Let's begin with a tyrosine. It sits on a loop just ahead of the cysteine-proline-proline-cysteine motif of our target, a thioredoxin domain-containing protein from Bacillaceae, and our 88-residue minibinder rests against it.

Here is the target: MVKKLLGVLLLLALISYTAWQNFAPAKTEAAPPQDDLRSYEDGSEQNQDVPASGLEEGKMAPNFTLSTLDGKTVSLSSLRGKKVIVNFWATYCPPCKEEMPQMQTFHENYGKDVEVLAVNLTSQEINRNSVQKFADKYRYTFPILLDEKEEIGIKKYKVLLIPTSYFIDEQGKIQQRIEGPMTLKQMEAFAAQ

And here is the starting binder: MKVDRDLLYNAMLNLRKKLKEEGKEKDPAEPRYSKRAIKVEGNRLTIRMVNAIDLSKEYVGVYELYEKGGEVFARLLNIYEEEVKEDD

Every structure and binding outcome that follows is a computational estimate, and none has been measured. Each step makes replacements in the best binder so far, which we call the reference.

## Step 1: Positions 5 and 29

Introducing R to Y at position 5 and A to G at position 29 lowers predicted affinity. On the binder's helix, tyrosine keeps much of arginine's packing but cannot form its salt bridge with target E179. In the binder's loop, glycine gives up contact with our tyrosine, target Y92, and the binder shifts. Either loss could matter. We keep the starting design.

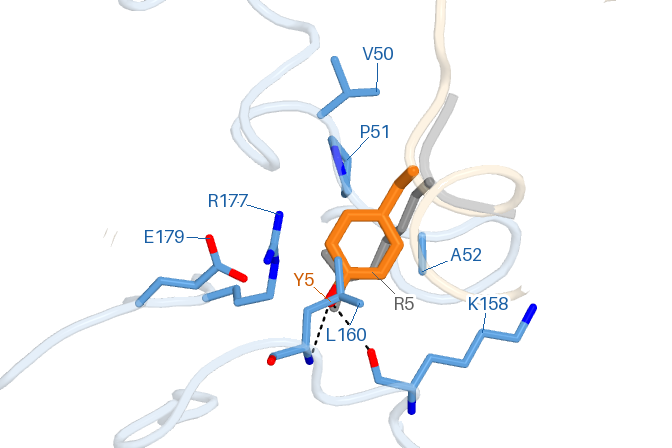
R to Y at position 5 near target K158, R177 and E179, with the old binder overlaid on the new pose, the old side chain gray, the new orange and target residues blue. Each close-up shows one of several predicted models, with close polar atoms joined by dashes; the text counts only contacts that most of the models share.

## Step 2: Positions 14 and 74

N to S at position 14 with A to V at position 74 probably impairs binding, the prediction says. Both residues still touch target L37, but strand position 74 loses its backbone hydrogen bond there. The binder moves, and its helix sheds contacts with target L37 and S39, though these losses need not be the cause. Neither replacement stays.

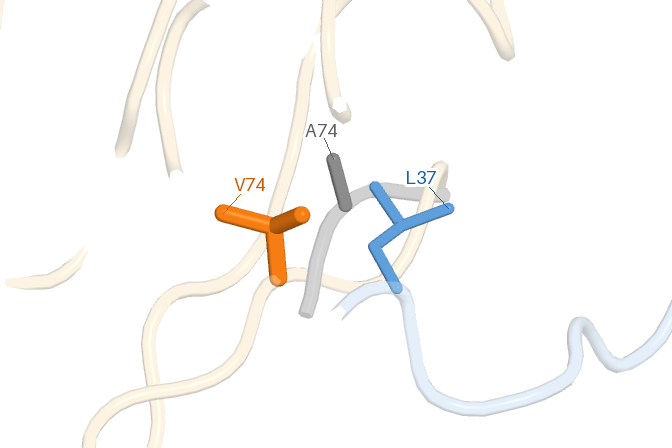
A to V at position 74, beside target L37.

## Step 3: Positions 8, 31, 33 and 74

With L to P at position 8, P to L at 31, Y to N at 33 and A to M at 74, the predicted grip is far looser. No reliable arrangement emerges, so we cannot read new contacts. Proline may disrupt the helix where leucine met target L160, and the old residues 31 and 33 both bonded to the backbone of target I162. We discard all four.

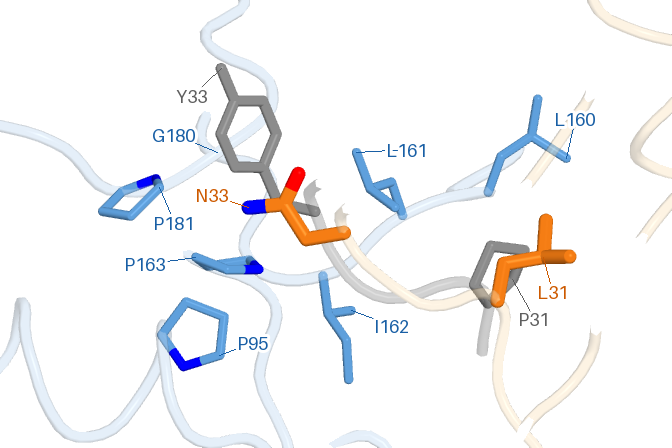
Y to N at position 33 and P to L at 31, near target L161, I162 and P181.

## Step 4: Positions 16, 18, 29 and 55

Introducing R to E at position 16, K to E at 18, A to T at 29 and L to G at 55 sharply reduces predicted affinity. Again the binder cannot be placed with confidence. Two helix charges reverse and two neighbours of target Y92 change, so the cause remains open. The reference stands.

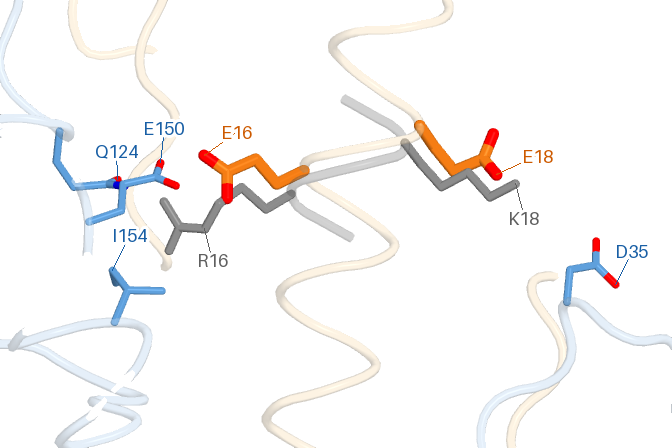
R to E at position 16 and K to E at 18, with target D35, Q124 and E150.

## Step 5: Positions 30 and 33

E to L at position 30 with Y to H at position 33 is predicted to improve binding greatly. The glutamate lay against target L121 and I162, oily surroundings for a charge. Leucine nestles among target L121, I154 and V159, while its backbone bonds to Y92 and Q124. Histidine preserves the backbone bond to target I162. Burying a hydrocarbon in place of an acid plausibly explains the gain, although the replacements are not tested separately. This becomes the reference.

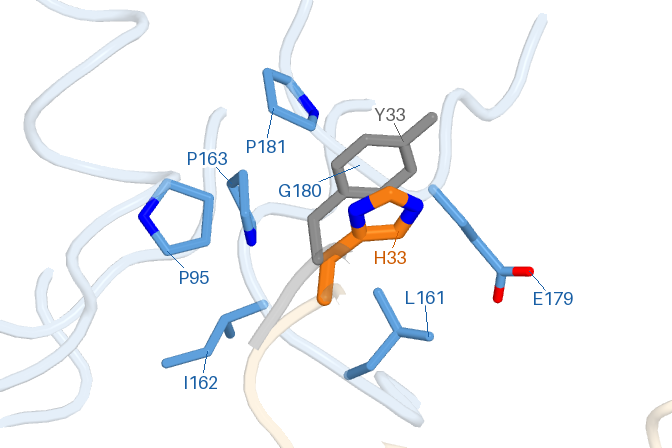
Y to H at position 33, beside target L161, I162, G180 and P181.

## Step 6: Positions 27 and 31

With D to S at position 27 and P to Y at position 31, the modelled grip is much looser. Serine loses aspartate's contact with target S123, and tyrosine only grazes target I162, where proline made a backbone hydrogen bond. Proline's rigid ring may hold the loop in shape for that pairing. We keep neither.

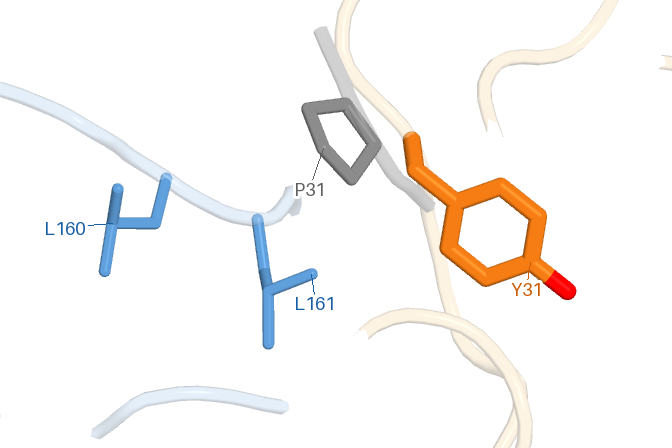
P to Y at position 31, near target L160 and L161.

## Step 7: Positions 5, 24, 30 and 66

Introducing R to M at position 5, K to G at 24, L to V at 30 and Y to R at 66 decreases computed affinity. The binder shifts, methionine forfeits the salt bridge to target E179, and valine no longer reaches target L121, I154 or V159. A new salt bridge from binder R66 to target D36 apparently cannot compensate. The reference holds.

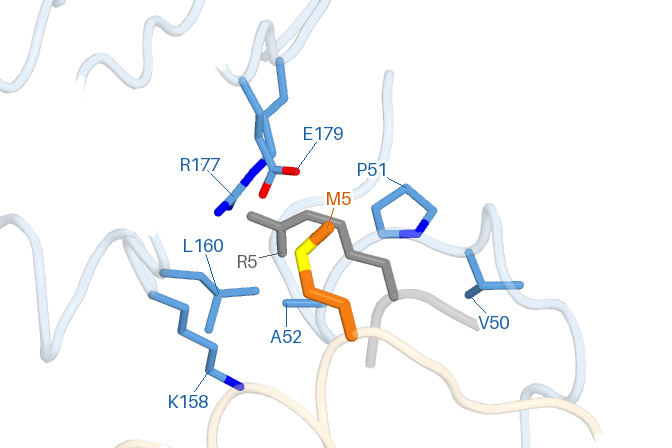
R to M at position 5, with target L160, R177 and E179.

## Step 8: Positions 20, 30, 72 and 81

Together, K to R at position 20, L to A at 30, V to L at 72 and E to Y at 81 are expected to impair binding severely. Position 20 keeps its salt bridge with target E150, while 72 and 81 have little or no contact either way. Suspicion therefore falls on alanine, which leaves the target's L121, I154 and V159 pocket unfilled. We drop the set.

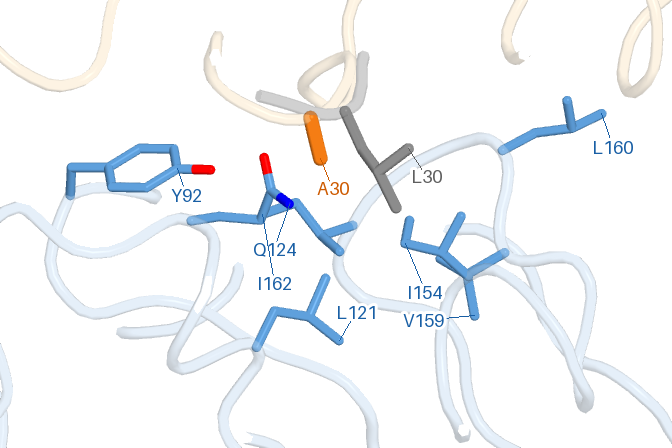
L to A at position 30, facing target L121, I154 and V159.

## Step 9: Positions 9, 33, 38 and 71

With Y to E at position 9, H to F at 33, I to Y at 38 and E to D at 71, the predicted grip is far weaker. Glutamate at 9 loses target I154 and V159 and brings charge to a greasy surface. As the binder shifts, phenylalanine leaves the backbone bond with target I162 for the Y92 to P95 stretch. Both changes could hurt, and nothing carries forward.

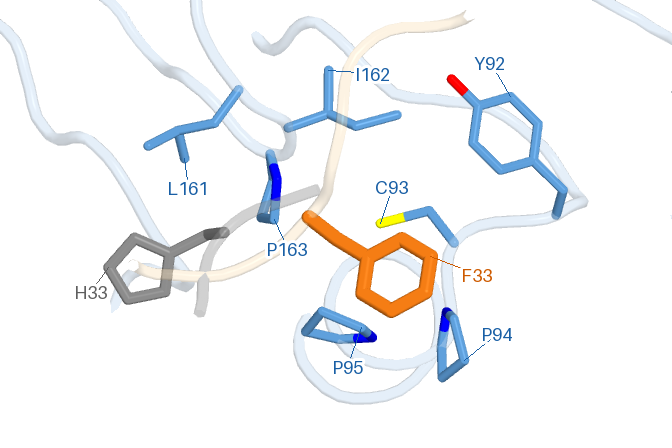
H to F at position 33, with target Y92 through P95 and I162.

## Step 10: Positions 9, 29, 32 and 52

Introducing Y to F at position 9, A to G at 29, R to I at 32 and A to I at 52 raises predicted affinity. Phenylalanine trades a hydrogen bond to target I154 for packing against it. Binder I32 covers target Y92 through P95, and I52 reaches target Y92 and Q124, while glycine largely lets go of Y92. Added nonpolar contact may be responsible, but no single replacement can claim the credit. All four enter the reference.

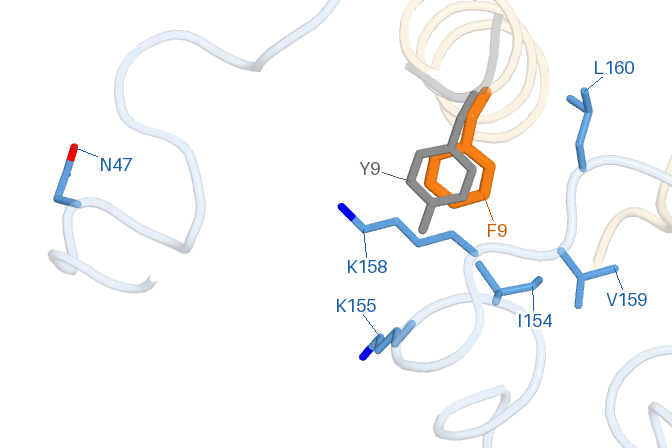
Y to F at position 9, against target I154, K158, V159 and L160.

## Step 11: Positions 14, 27, 38 and 74

By prediction, N to F at position 14, D to R at 27, I to V at 38 and A to W at 74 probably make little difference to binding. Positions 14 and 74 release target L37 as the binder shifts. Tryptophan finds target G43, arginine bonds to the backbone of target E125, and valine still meets target L160. Gains and losses may cancel, and the reference stays.

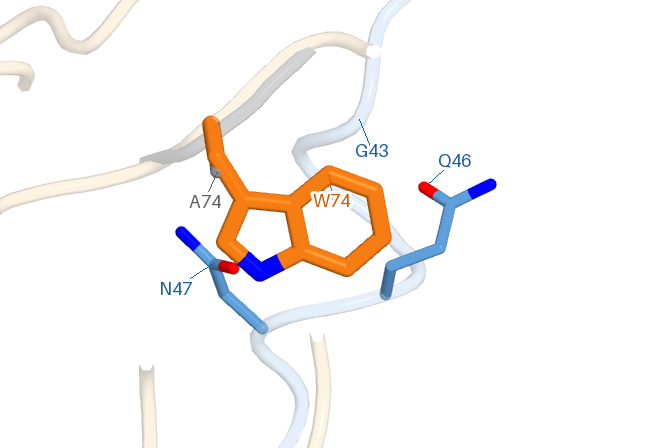
A to W at position 74 near target G43, Q46 and N47, with the old binder overlaid on the new pose.

## Step 12: Positions 14 and 16

With N to T at position 14 and R to L at position 16, the modelled grip is about as tight as before. Threonine leaves target L37, and leucine cannot keep the salt bridge to target E150. Binder K20 takes over that bridge, perhaps cushioning the change. We retain the reference.

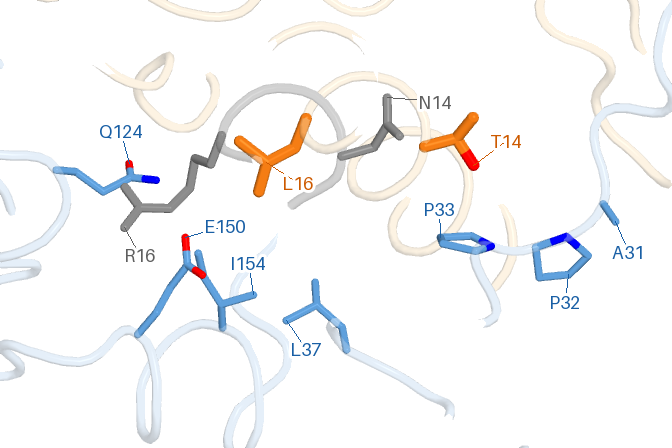
R to L at position 16 and N to T at 14, with target L37, E150 and I154.

## Step 13: Positions 7 and 66

Introducing L to W at position 7 and Y to L at position 66 leaves predicted affinity essentially unchanged. Their contacts with target D36, L37 and R38 disappear, suggesting that this largely polar target loop contributes little. Neither is adopted.

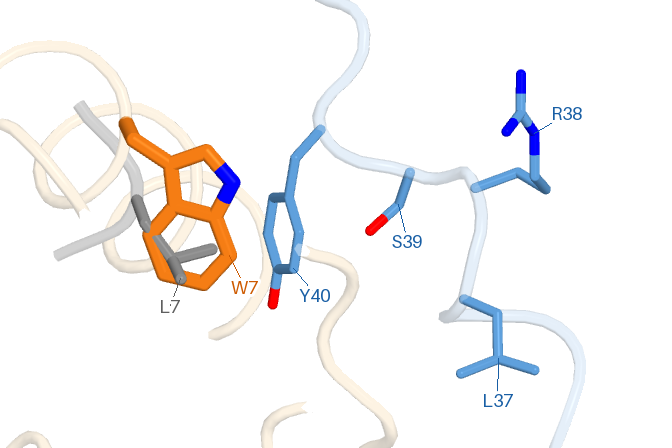
L to W at position 7, near target L37 through Y40.

## Step 14: Positions 6 and 8

D to E at position 6 with L to R at position 8 is expected to make no real difference to binding. Position 6 moves from target S39 to V50, and arginine only brushes target L160, where leucine packed. These helix positions seem tolerant, and the reference is unchanged.

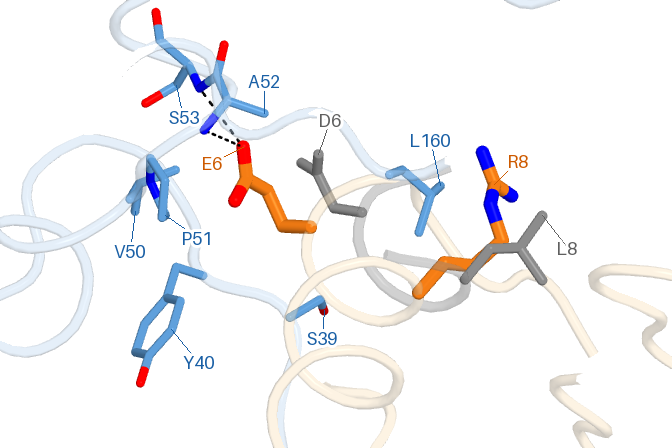
D to E at position 6 and L to R at 8, with target S39, V50 and L160.

## Step 15: Positions 5 and 66

With R to H at position 5 and Y to N at position 66, the computed grip is hardly tighter or looser. Asparagine loses target D36. Histidine gives up the bridge to target E179 but hydrogen bonds to target R177, which arginine faced with a like charge. That may be an even trade. We stay with the reference.

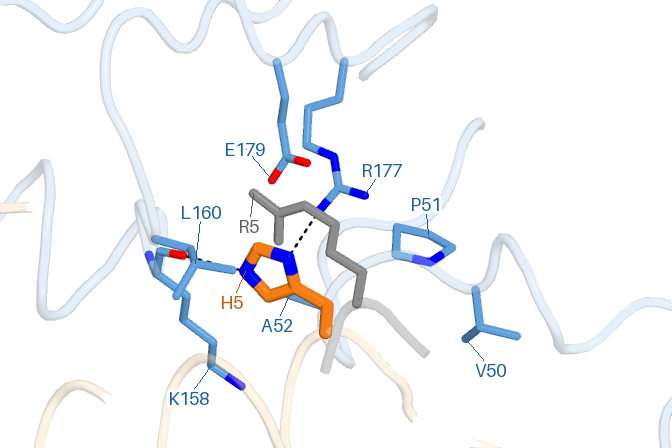
R to H at position 5, beside target K158, R177 and E179.

## Step 16: Positions 30 and 38

Introducing L to M at position 30 and I to V at position 38 leaves predicted affinity about level. Methionine, long and nonpolar, reaches the same target residues as leucine, L121, I154, V159 and I162, and valine keeps target L160. Both seem adequate substitutes, but neither is carried forward.

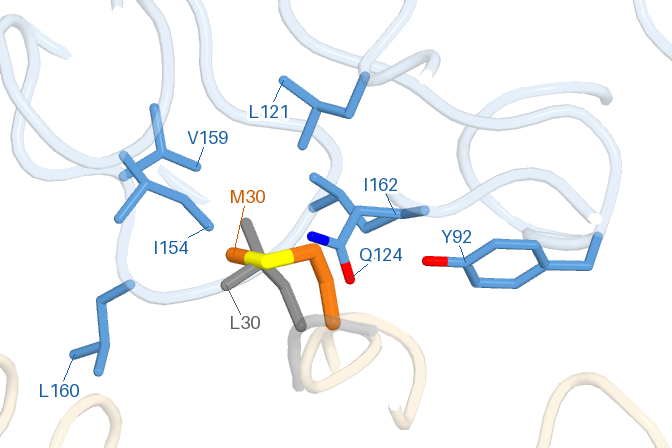
L to M at position 30, among target L121, I154, V159 and I162.

## What the target asks for

The best design comes from step 10 and includes the replacements of step 5. Its modelled interface is confident, and it is predicted to bind far better than the start.

Here is its sequence: MKVDRDLLFNAMLNLRKKLKEEGKEKDPGLPIHSKRAIKVEGNRLTIRMVNIIDLSKEYVGVYELYEKGGEVFARLLNIYEEEVKEDD

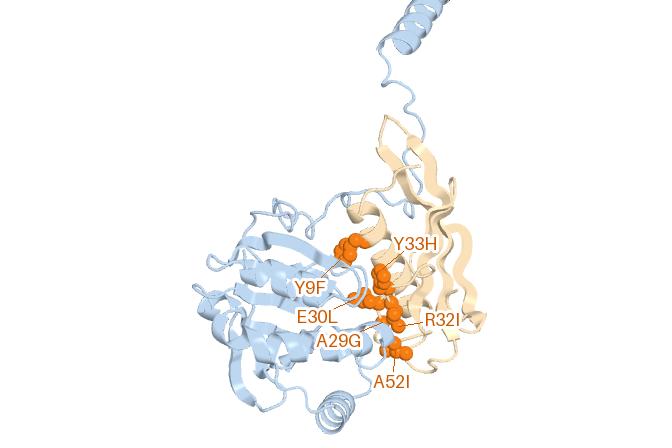
The whole final complex, with the target pale blue, the binder pale orange and side chains that differ from the start as orange spheres.

The predictions favor an interface built around binder positions 30 to 33. Position 30 suits leucine or methionine, long enough to reach target L121, I154 and V159. Proline at 31 and histidine at 33 pair with the backbone of target I162. As a group, phenylalanine at 9 against target I154 and L160 and isoleucines at 32 and 52 around target Y92 supply further nonpolar cover.

Position 5 appears to prefer a side chain that can bond with target E179 or R177, as arginine and histidine do, while many contacts with target D36 through S39 look dispensable. Because replacements always come in groups, the warnings are inferences too: avoid a short or charged residue at 30, an acid at 9, and loop changes that break the backbone pairing with target I162.